# Sequence changes in a minibinder against a family 3 solute-binding protein

Target, a solute-binding protein family 3/N-terminal domain-containing protein from Pseudomonadota: MLPTIVLAFALLSPNAHAVDADGPTLDGIRQSGVITMGVRDNSFPFSYLGEDGHYMGFSMDLSMAIVDAIKQRLHMPNLPVKELPITSQNRISLVQNNQIQFECSSTTHNVERENQVNFSNTFFVIGTRLLVPTSSSINDFPDLKGKSVVTVAGSTSERLLRGLNETKSLHMNVVSSVDAASAFLILETGRVAAYMMDDPVLAGYRATAHKPANWKIVGTPMSREAYGCMMPKGDTAFKKLVDSVIAERQHSGVQTASYTKWFMSPTPPKNVNLDFPMSDDVRALNTQPNDKPLQ

Starting binder, 83 residues: DRVVDEYKSYFLRRGGISFLGLQVLYALEDADDKENLRRYLRIVRRVKRRQKERARRGRVVISPARLEGFEVMERALERALRQ

A model of the two together, with the target as the first chain:
Amino acid sequence: MLPTIVLAFALLSPNAHAVDADGPTLDGIRQSGVITMGVRDNSFPFSYLGEDGHYMGFSMDLSMAIVDAIKQRLHMPNLPVKELPITSQNRISLVQNNQIQFECSSTTHNVERENQVNFSNTFFVIGTRLLVPTSSSINDFPDLKGKSVVTVAGSTSERLLRGLNETKSLHMNVVSSVDAASAFLILETGRVAAYMMDDPVLAGYRATAHKPANWKIVGTPMSREAYGCMMPKGDTAFKKLVDSVIAERQHSGVQTASYTKWFMSPTPPKNVNLDFPMSDDVRALNTQPNDKPLQ
Amino acid sequence: DRVVDEYKSYFLRRGGISFLGLQVLYALEDADDKENLRRYLRIVRRVKRRQKERARRGRVVISPARLEGFEVMERALERALRQ
């Protein structure tokens, strides 16, 4: 009765056109009094745990802008934020089970995953490549024949790599690690010949390696993949809010400034410059925001 | 000492390797800090043993990937101590 009257008032008044229904995610945040977002410990430099015990990174800058937009939309400036560490293996289920309301890190938006969660507009585009010792004779994916190769469990790289065994008969020993840090250490200790992963993640681990000159990134990119934030499926109001944040940051140059900060400037904890120039795909997002899955 | 102590709490909670844990390893190795390298190694060994025991008792399922992570970290620390 009272909610019906309020809805009718909102639809008939001049100000009703400016007020959108919040949808389940924003309503849930209002009711619980907390924003819960997924964070990654090891997706350097997108989302990682810093020396001071705080999460930081390129995607974390975006996540905090989304938090600010939520606070503003709900008129709740003092909402606490809970950061829940997630993995490549559990990230989708944690969104589906409402354990986190959104996650911006290094998650590929693809057609298969659209059946499970909603994705935001694209904020980054990557290609999967290989990290190998500089002494290695491996220069491209066919050279992996018969080799042990590490990747991260639950990643698109894992699917691609196992698929190569089937489609190209490479007879690789595929080693799936729990996270990007473990995968790099497996490579560094000599247990595998190569590490297959998203190229900016490989660049980050090479740049922060004990001896960066010992490692090279090779291979024609196996894929072209869009990163998006994950959120509950079917919640168009929340997707609209998140997409507006991303598009505004892309149009205003704020997203480009964040890119320079994390990929073209000294980054903690080692204060190394990744020297990872913005690709044409990423640059195009600044004028053509979209949520198009590239796989 | 303080950085290692902070990572002890993280390592016990997460039972795995982190990007930050790798950076700590490299810093200790560069400083040739054998005392803190040995301390770090003891933490890794204790956590690995605890996870294996919990898995044997059916309290957790320890994936091969997680076990591999502990073992490669242990080996990296042992290598650092030998230099």

The site spanned the target's strands and loops around D41, L49 and P85, a largely aromatic pocket lined by F44, Y48, Y205, T208 and P269, and a helical face bearing L185, I186 and E188 near H210. Binder helices 1, 2 and 4 made most of the starting contacts.

All structures and outcomes here came from computation, and no affinity was measured. Each design was made from, and compared with, the best sequence so far, called the parent sequence. Changed positions always belong to the binder, and the residues they contacted belong to the target.

## Helices 1 and 2 and the polar edges

Design 1 changed Q to W at position 23, Y to K at 26 and D to Q at 30. Q23 had hydrogen-bonded to the T208 backbone, Y26 to E188 and D30 to H210. The combination was predicted to be highly damaging. No reliable binding mode emerged, perhaps because these polar anchors were replaced together.

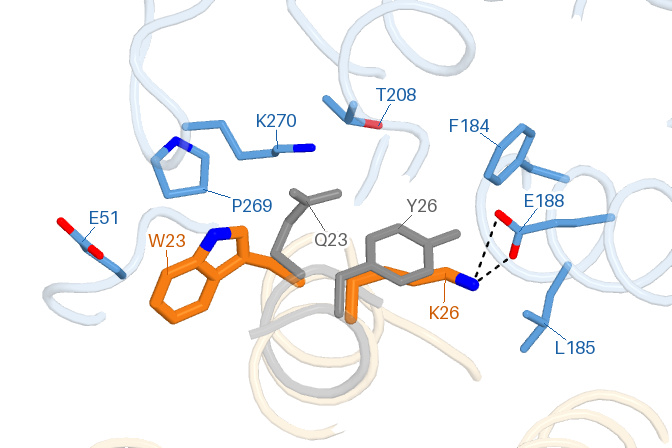
Y to K at 26 and Q to W at 23 near target E188, T208 and P269, with old side chains gray, new ones orange and target residues blue. These views use one predicted model apiece and draw its polar contacts as dashes; the text counts only contacts that most of the models share.

Design 2 changed R to F at position 14 and E to K at 29. R14 had formed a salt bridge with D41 and a hydrogen bond with Y55, while E29 had hydrogen-bonded to H210. Predicted binding was weaker. F14 still rested on P85 and K29 on H210, but the polar bonds were gone, a plausible cause.

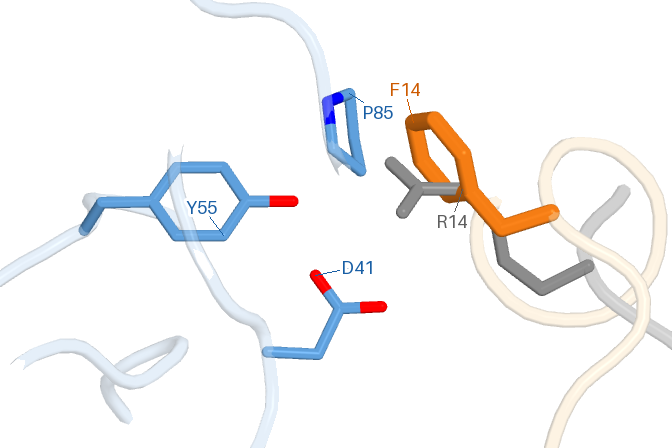
R to F at 14 beside target D41, Y55 and P85.

Design 3 changed F to L at position 19, R to E at 59 and A to V at 76. F19 had occupied the aromatic pocket, R59 had no stable contact, and A76 had grazed L185 and T189. This set was predicted to be beneficial and became the parent sequence. L19 kept the pocket contacts except T208, V76 leaned on L185, and E59 remained free. The added nonpolar packing may have helped, but no change could be credited individually.

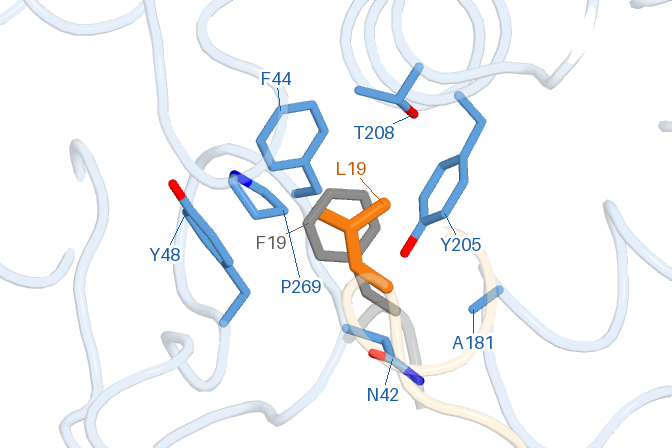
F to L at 19 among target F44, Y48, Y205 and T208.

Design 4 changed E to A at position 29, which now only brushed H210, and R to H at 75, which lay against the like-charged R191. The pair was predicted to be neutral and was not retained. A29 made no lasting contact and H75 met T189, suggesting that neither original side chain contributed much here.

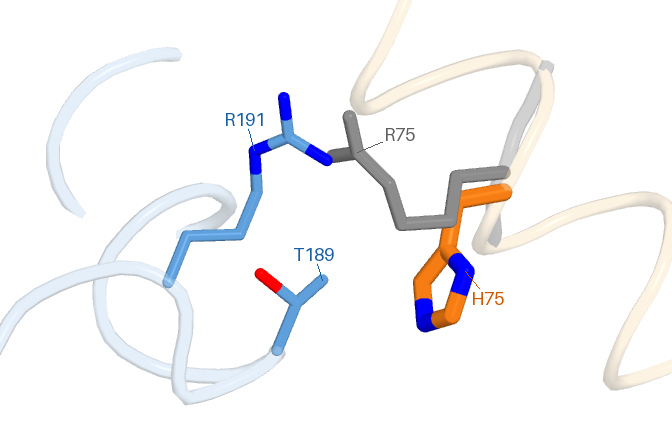
R to H at 75 near target T189 and R191.

Design 5 changed R to Y at position 14 and Y to R at 26. R14 had paired with D41, while Y26 had bonded to E188 and lain against A209 and H210. A much weaker binder was expected. The complex could not be modelled with confidence, leaving the two changes' roles unresolved.

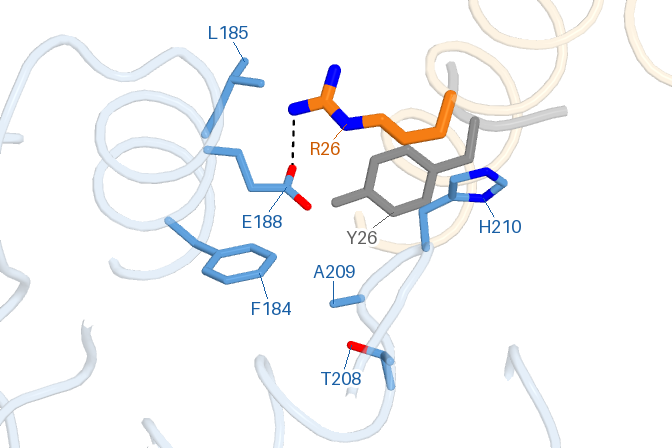
Y to R at 26 near target E188, A209 and H210.

Design 6 changed L to Y at position 19 in the pocket, Y to L at 26 beside E188, and A to I at 65 against S176, S177 and V178. Together they were predicted to be deleterious. Y19 gained a hydrogen bond to T208 and I65 kept the same neighbors, but L26 reached only H210. Losing the tyrosine's bond to E188 may have contributed.

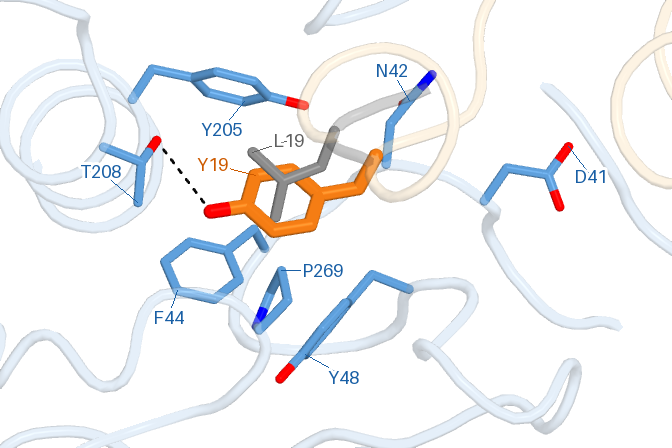
L to Y at 19 among target F44, Y48, Y205 and T208.

## Helix 4 and the surface around target L185

Design 7 changed I to M at position 17, V to Y at 72 and R to K at 75. I17 had touched A181, with backbone bonds to N42 and S182, V72 had covered L185 and I186, and R75 had adjoined R191. Predicted binding was far weaker. M17 lost the S182 bond, Y72 left L185 and bonded to R191, and K75 preserved the like-charge pairing. Binder residues 65 and 68 also lost contacts, so the bulky tyrosine may have disturbed helix 4.

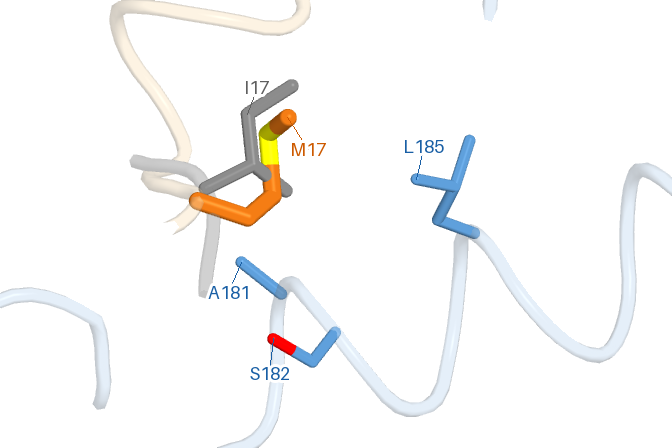
I to M at 17 beside target A181, S182 and L185.

Design 8 changed F to I at position 11, which had rested on D41 and L49, and V to I at 76, which had touched L185. These changes were predicted to be harmful. I76 additionally reached T189, but I11 made no persistent contact, possibly being too short to replace the ring.

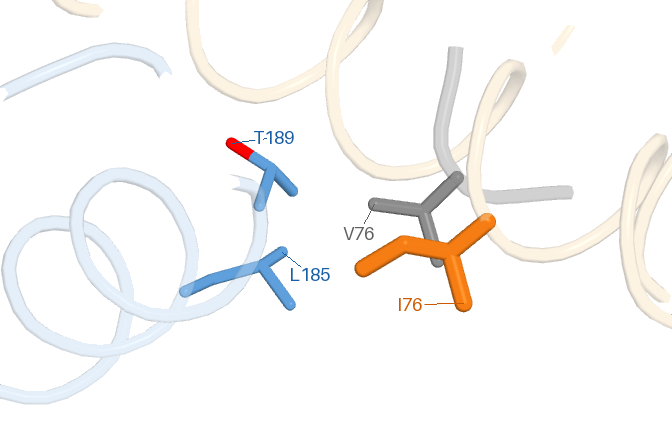
V to I at 76 beside target L185 and T189.

Design 9 changed E to W at position 68 and V to Y at 72. E68 had contacted V175 and I186, and V72 had contacted L185 and I186. The result was expected to be a weaker binder. W68 kept only I186, while Y72 added R191 and a hydrogen bond to T189. Binder L22 lost A181 and Y205, suggesting that the extra bulk compromised packing elsewhere.

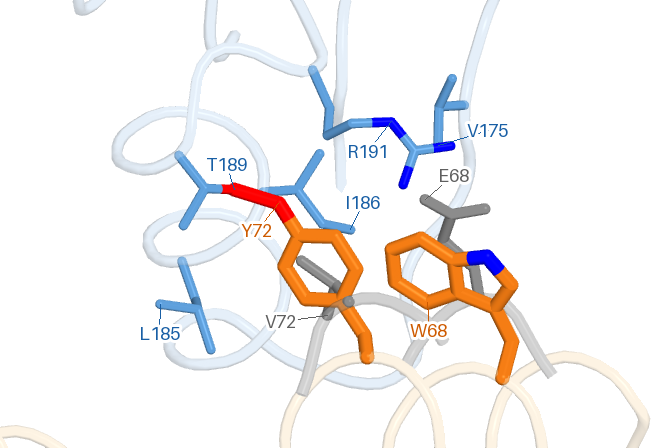
V to Y at 72 and E to W at 68 near target L185, I186, T189 and R191.

## The aromatic pocket and its surroundings

Design 10 changed L to F at position 19 in the pocket, Y to R at 26 beside E188, and E to W at 68 against V175 and I186. The set was predicted to be strongly deleterious. F19 reached T208, W68 added R191, and R26 formed a salt bridge with E188 but lost A209. Charge pairing may have been a poor substitute for the tyrosine ring, although position 26 was never changed alone.

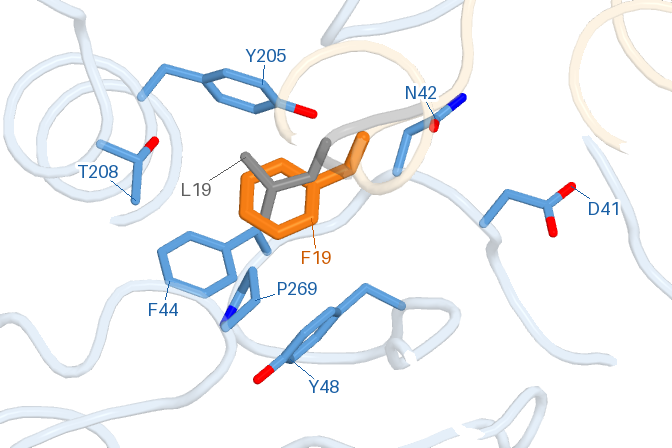
L to F at 19 among target F44, Y48, Y205 and T208.

Design 11 changed only A to I at position 65, which had touched S176, S177 and V178. Predicted binding was weaker. I65 kept those neighbors, but binder E68 lost V175 and I186, and binder M73 lost L185. The larger, branched side chain probably pushed helix 4 away.

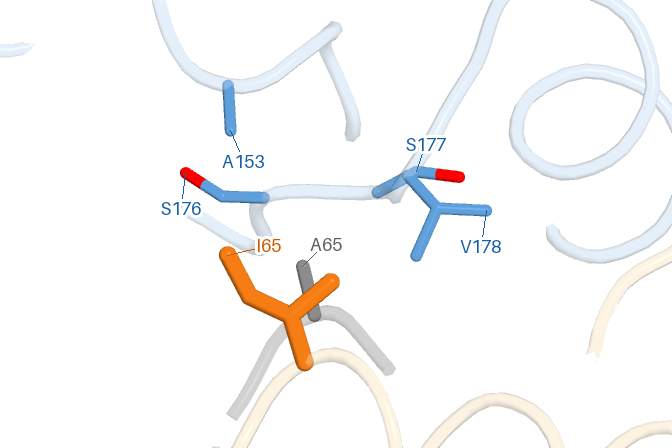
A to I at 65 beside target S176, S177 and V178.

Design 12 changed only L to F at position 19, where leucine had contacted F44, Y48, Y205 and P269. This was predicted to be advantageous and gave the new parent sequence. F19 added T208 and kept the backbone bond to N42. Its ring probably filled the aromatic pocket better, implying that design 3 had improved despite its leucine.

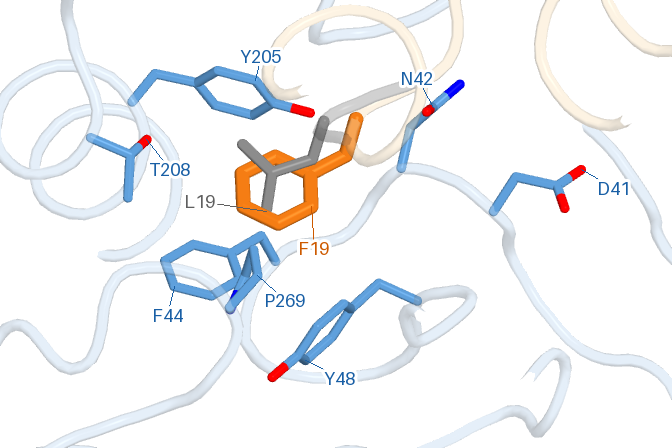
L to F at 19 with target N42, F44, Y48, Y205 and T208.

Design 13 changed F to M at position 19, replacing the ring that occupied this pocket. The change was predicted to be harmful. M19 touched the same lining but lost the backbone bond to N42. A flexible chain may have seated less firmly than a flat ring.

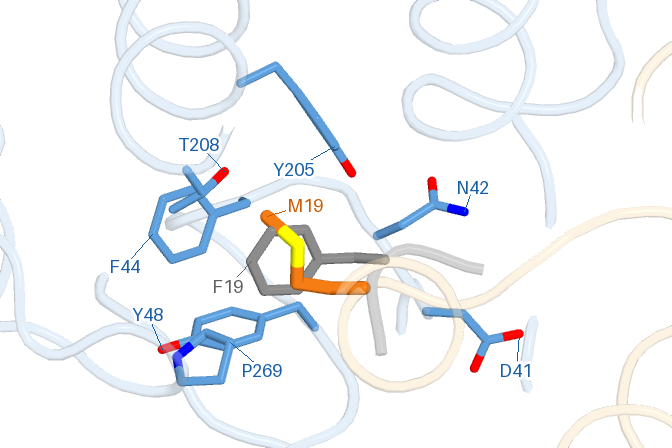
F to M at 19 among target N42, F44, Y48 and Y205.

## The periphery of the interface

Design 14 changed D to S at position 1, which had no stable target contact. This was predicted to be severely damaging. S1 made no contact either, and although bonds elsewhere were exchanged, the contacts did not explain the result.

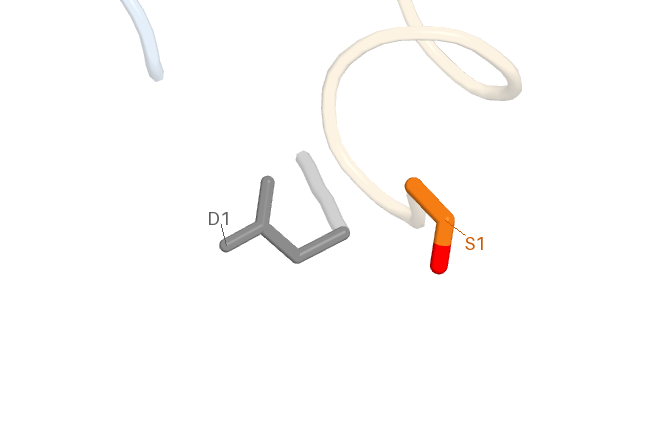
D to S at 1, with the old binder overlaid on the new pose and no target residue in range.

Design 15 changed I to L at position 62, a loop residue without lasting target contact. Predicted binding was much weaker. L62 also stayed clear, and binder A65 lost S176. An altered loop shape was possible, but the contacts gave no clear reason.

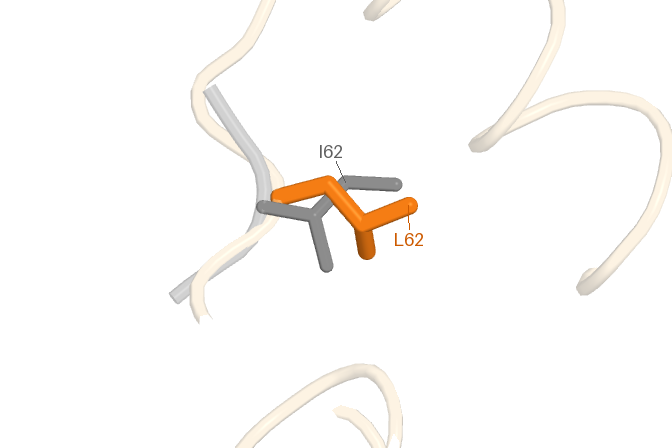
I to L at 62, with no target residue in range.

Design 16 changed V to I at position 3, R to E at 56 and F to L at 70. Of these, only V3 had approached the target, skimming E51. A far weaker binder was expected. None of the new residues held a contact, and those of binder Y10 and R14 were rearranged, leaving the cause uncertain.

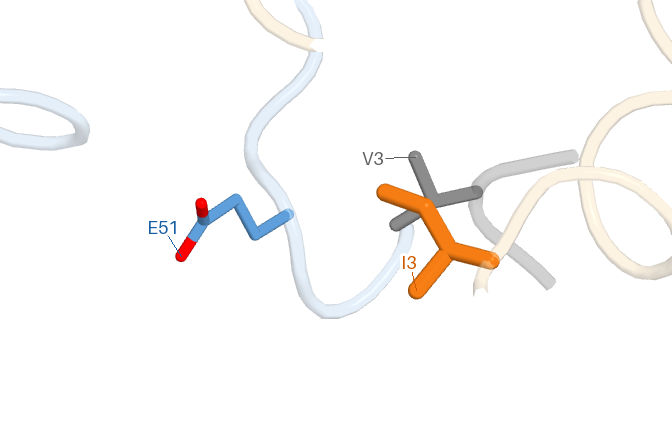
V to I at 3 near target E51.

Design 17 changed K to R at position 34, which had no stable contact, and V to A at 76, which had rested on L185. The pair was predicted to be beneficial and was kept. Neither new residue held a target contact, but the binder shifted, bringing its L12 onto L185, I186 and T189 while its Y10 left D41. The new placement probably mattered, though neither change was isolated.

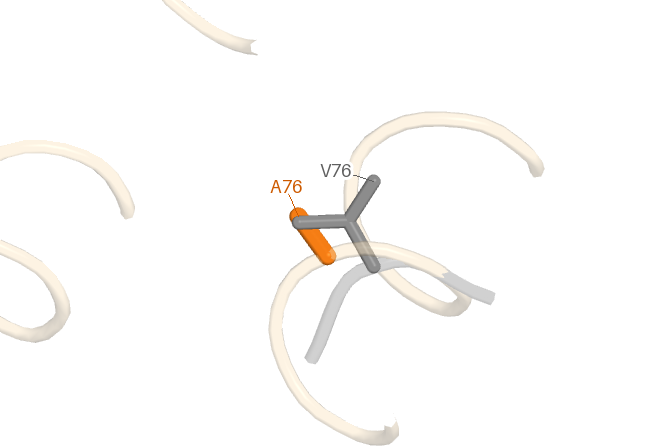
V to A at 76, with the old binder overlaid on the new pose and no target residue in range.

## The complete interface

Design 17 was the best overall: DRVVDEYKSYFLRRGGISFLGLQVLYALEDADDRENLRRYLRIVRRVKRRQKERARRGEVVISPARLEGFEVMERALERALRQ

It had a confidently modelled interface and was expected to be a far stronger binder than the start. Only R to E at position 59 and K to R at 34 remained, since positions 19 and 76 had reverted. In the shifted pose, helix 3 and the following loop lay along the target's strands.

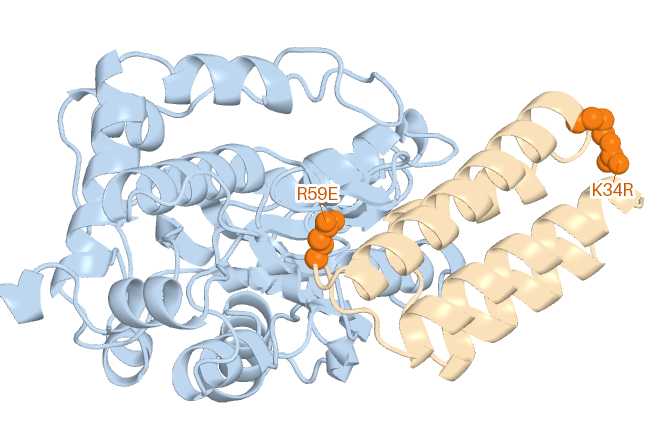
The final complex, with the target pale blue, the binder pale orange and side chains that differ from the start as orange spheres.

The predictions favored phenylalanine at binder position 19, over leucine or methionine, in the pocket formed by target F44, Y205, T208 and P269. They also favored keeping binder Y26, which both packed and hydrogen-bonded at target E188. Every design replacing it fared worse, though always alongside other changes. In the final model, nonpolar binder residues L12, I17 and L22 covered the surface around target L185, while polar Q23, E29 and D30 bonded to the target's T208 backbone, K270 and H210.

That model also paired binder R39, R54 and R66 with the target's acidic E51, E83 and D41, and binder residues 59 and 61 formed backbone bonds with target E83. These pairings were not tested individually. The predictions disfavored extra bulk at binder position 65 and, less certainly, large aromatics at 68 and 72, all judged in the earlier pose. They also argued against treating positions away from the target, such as 1 and 62, as free to change.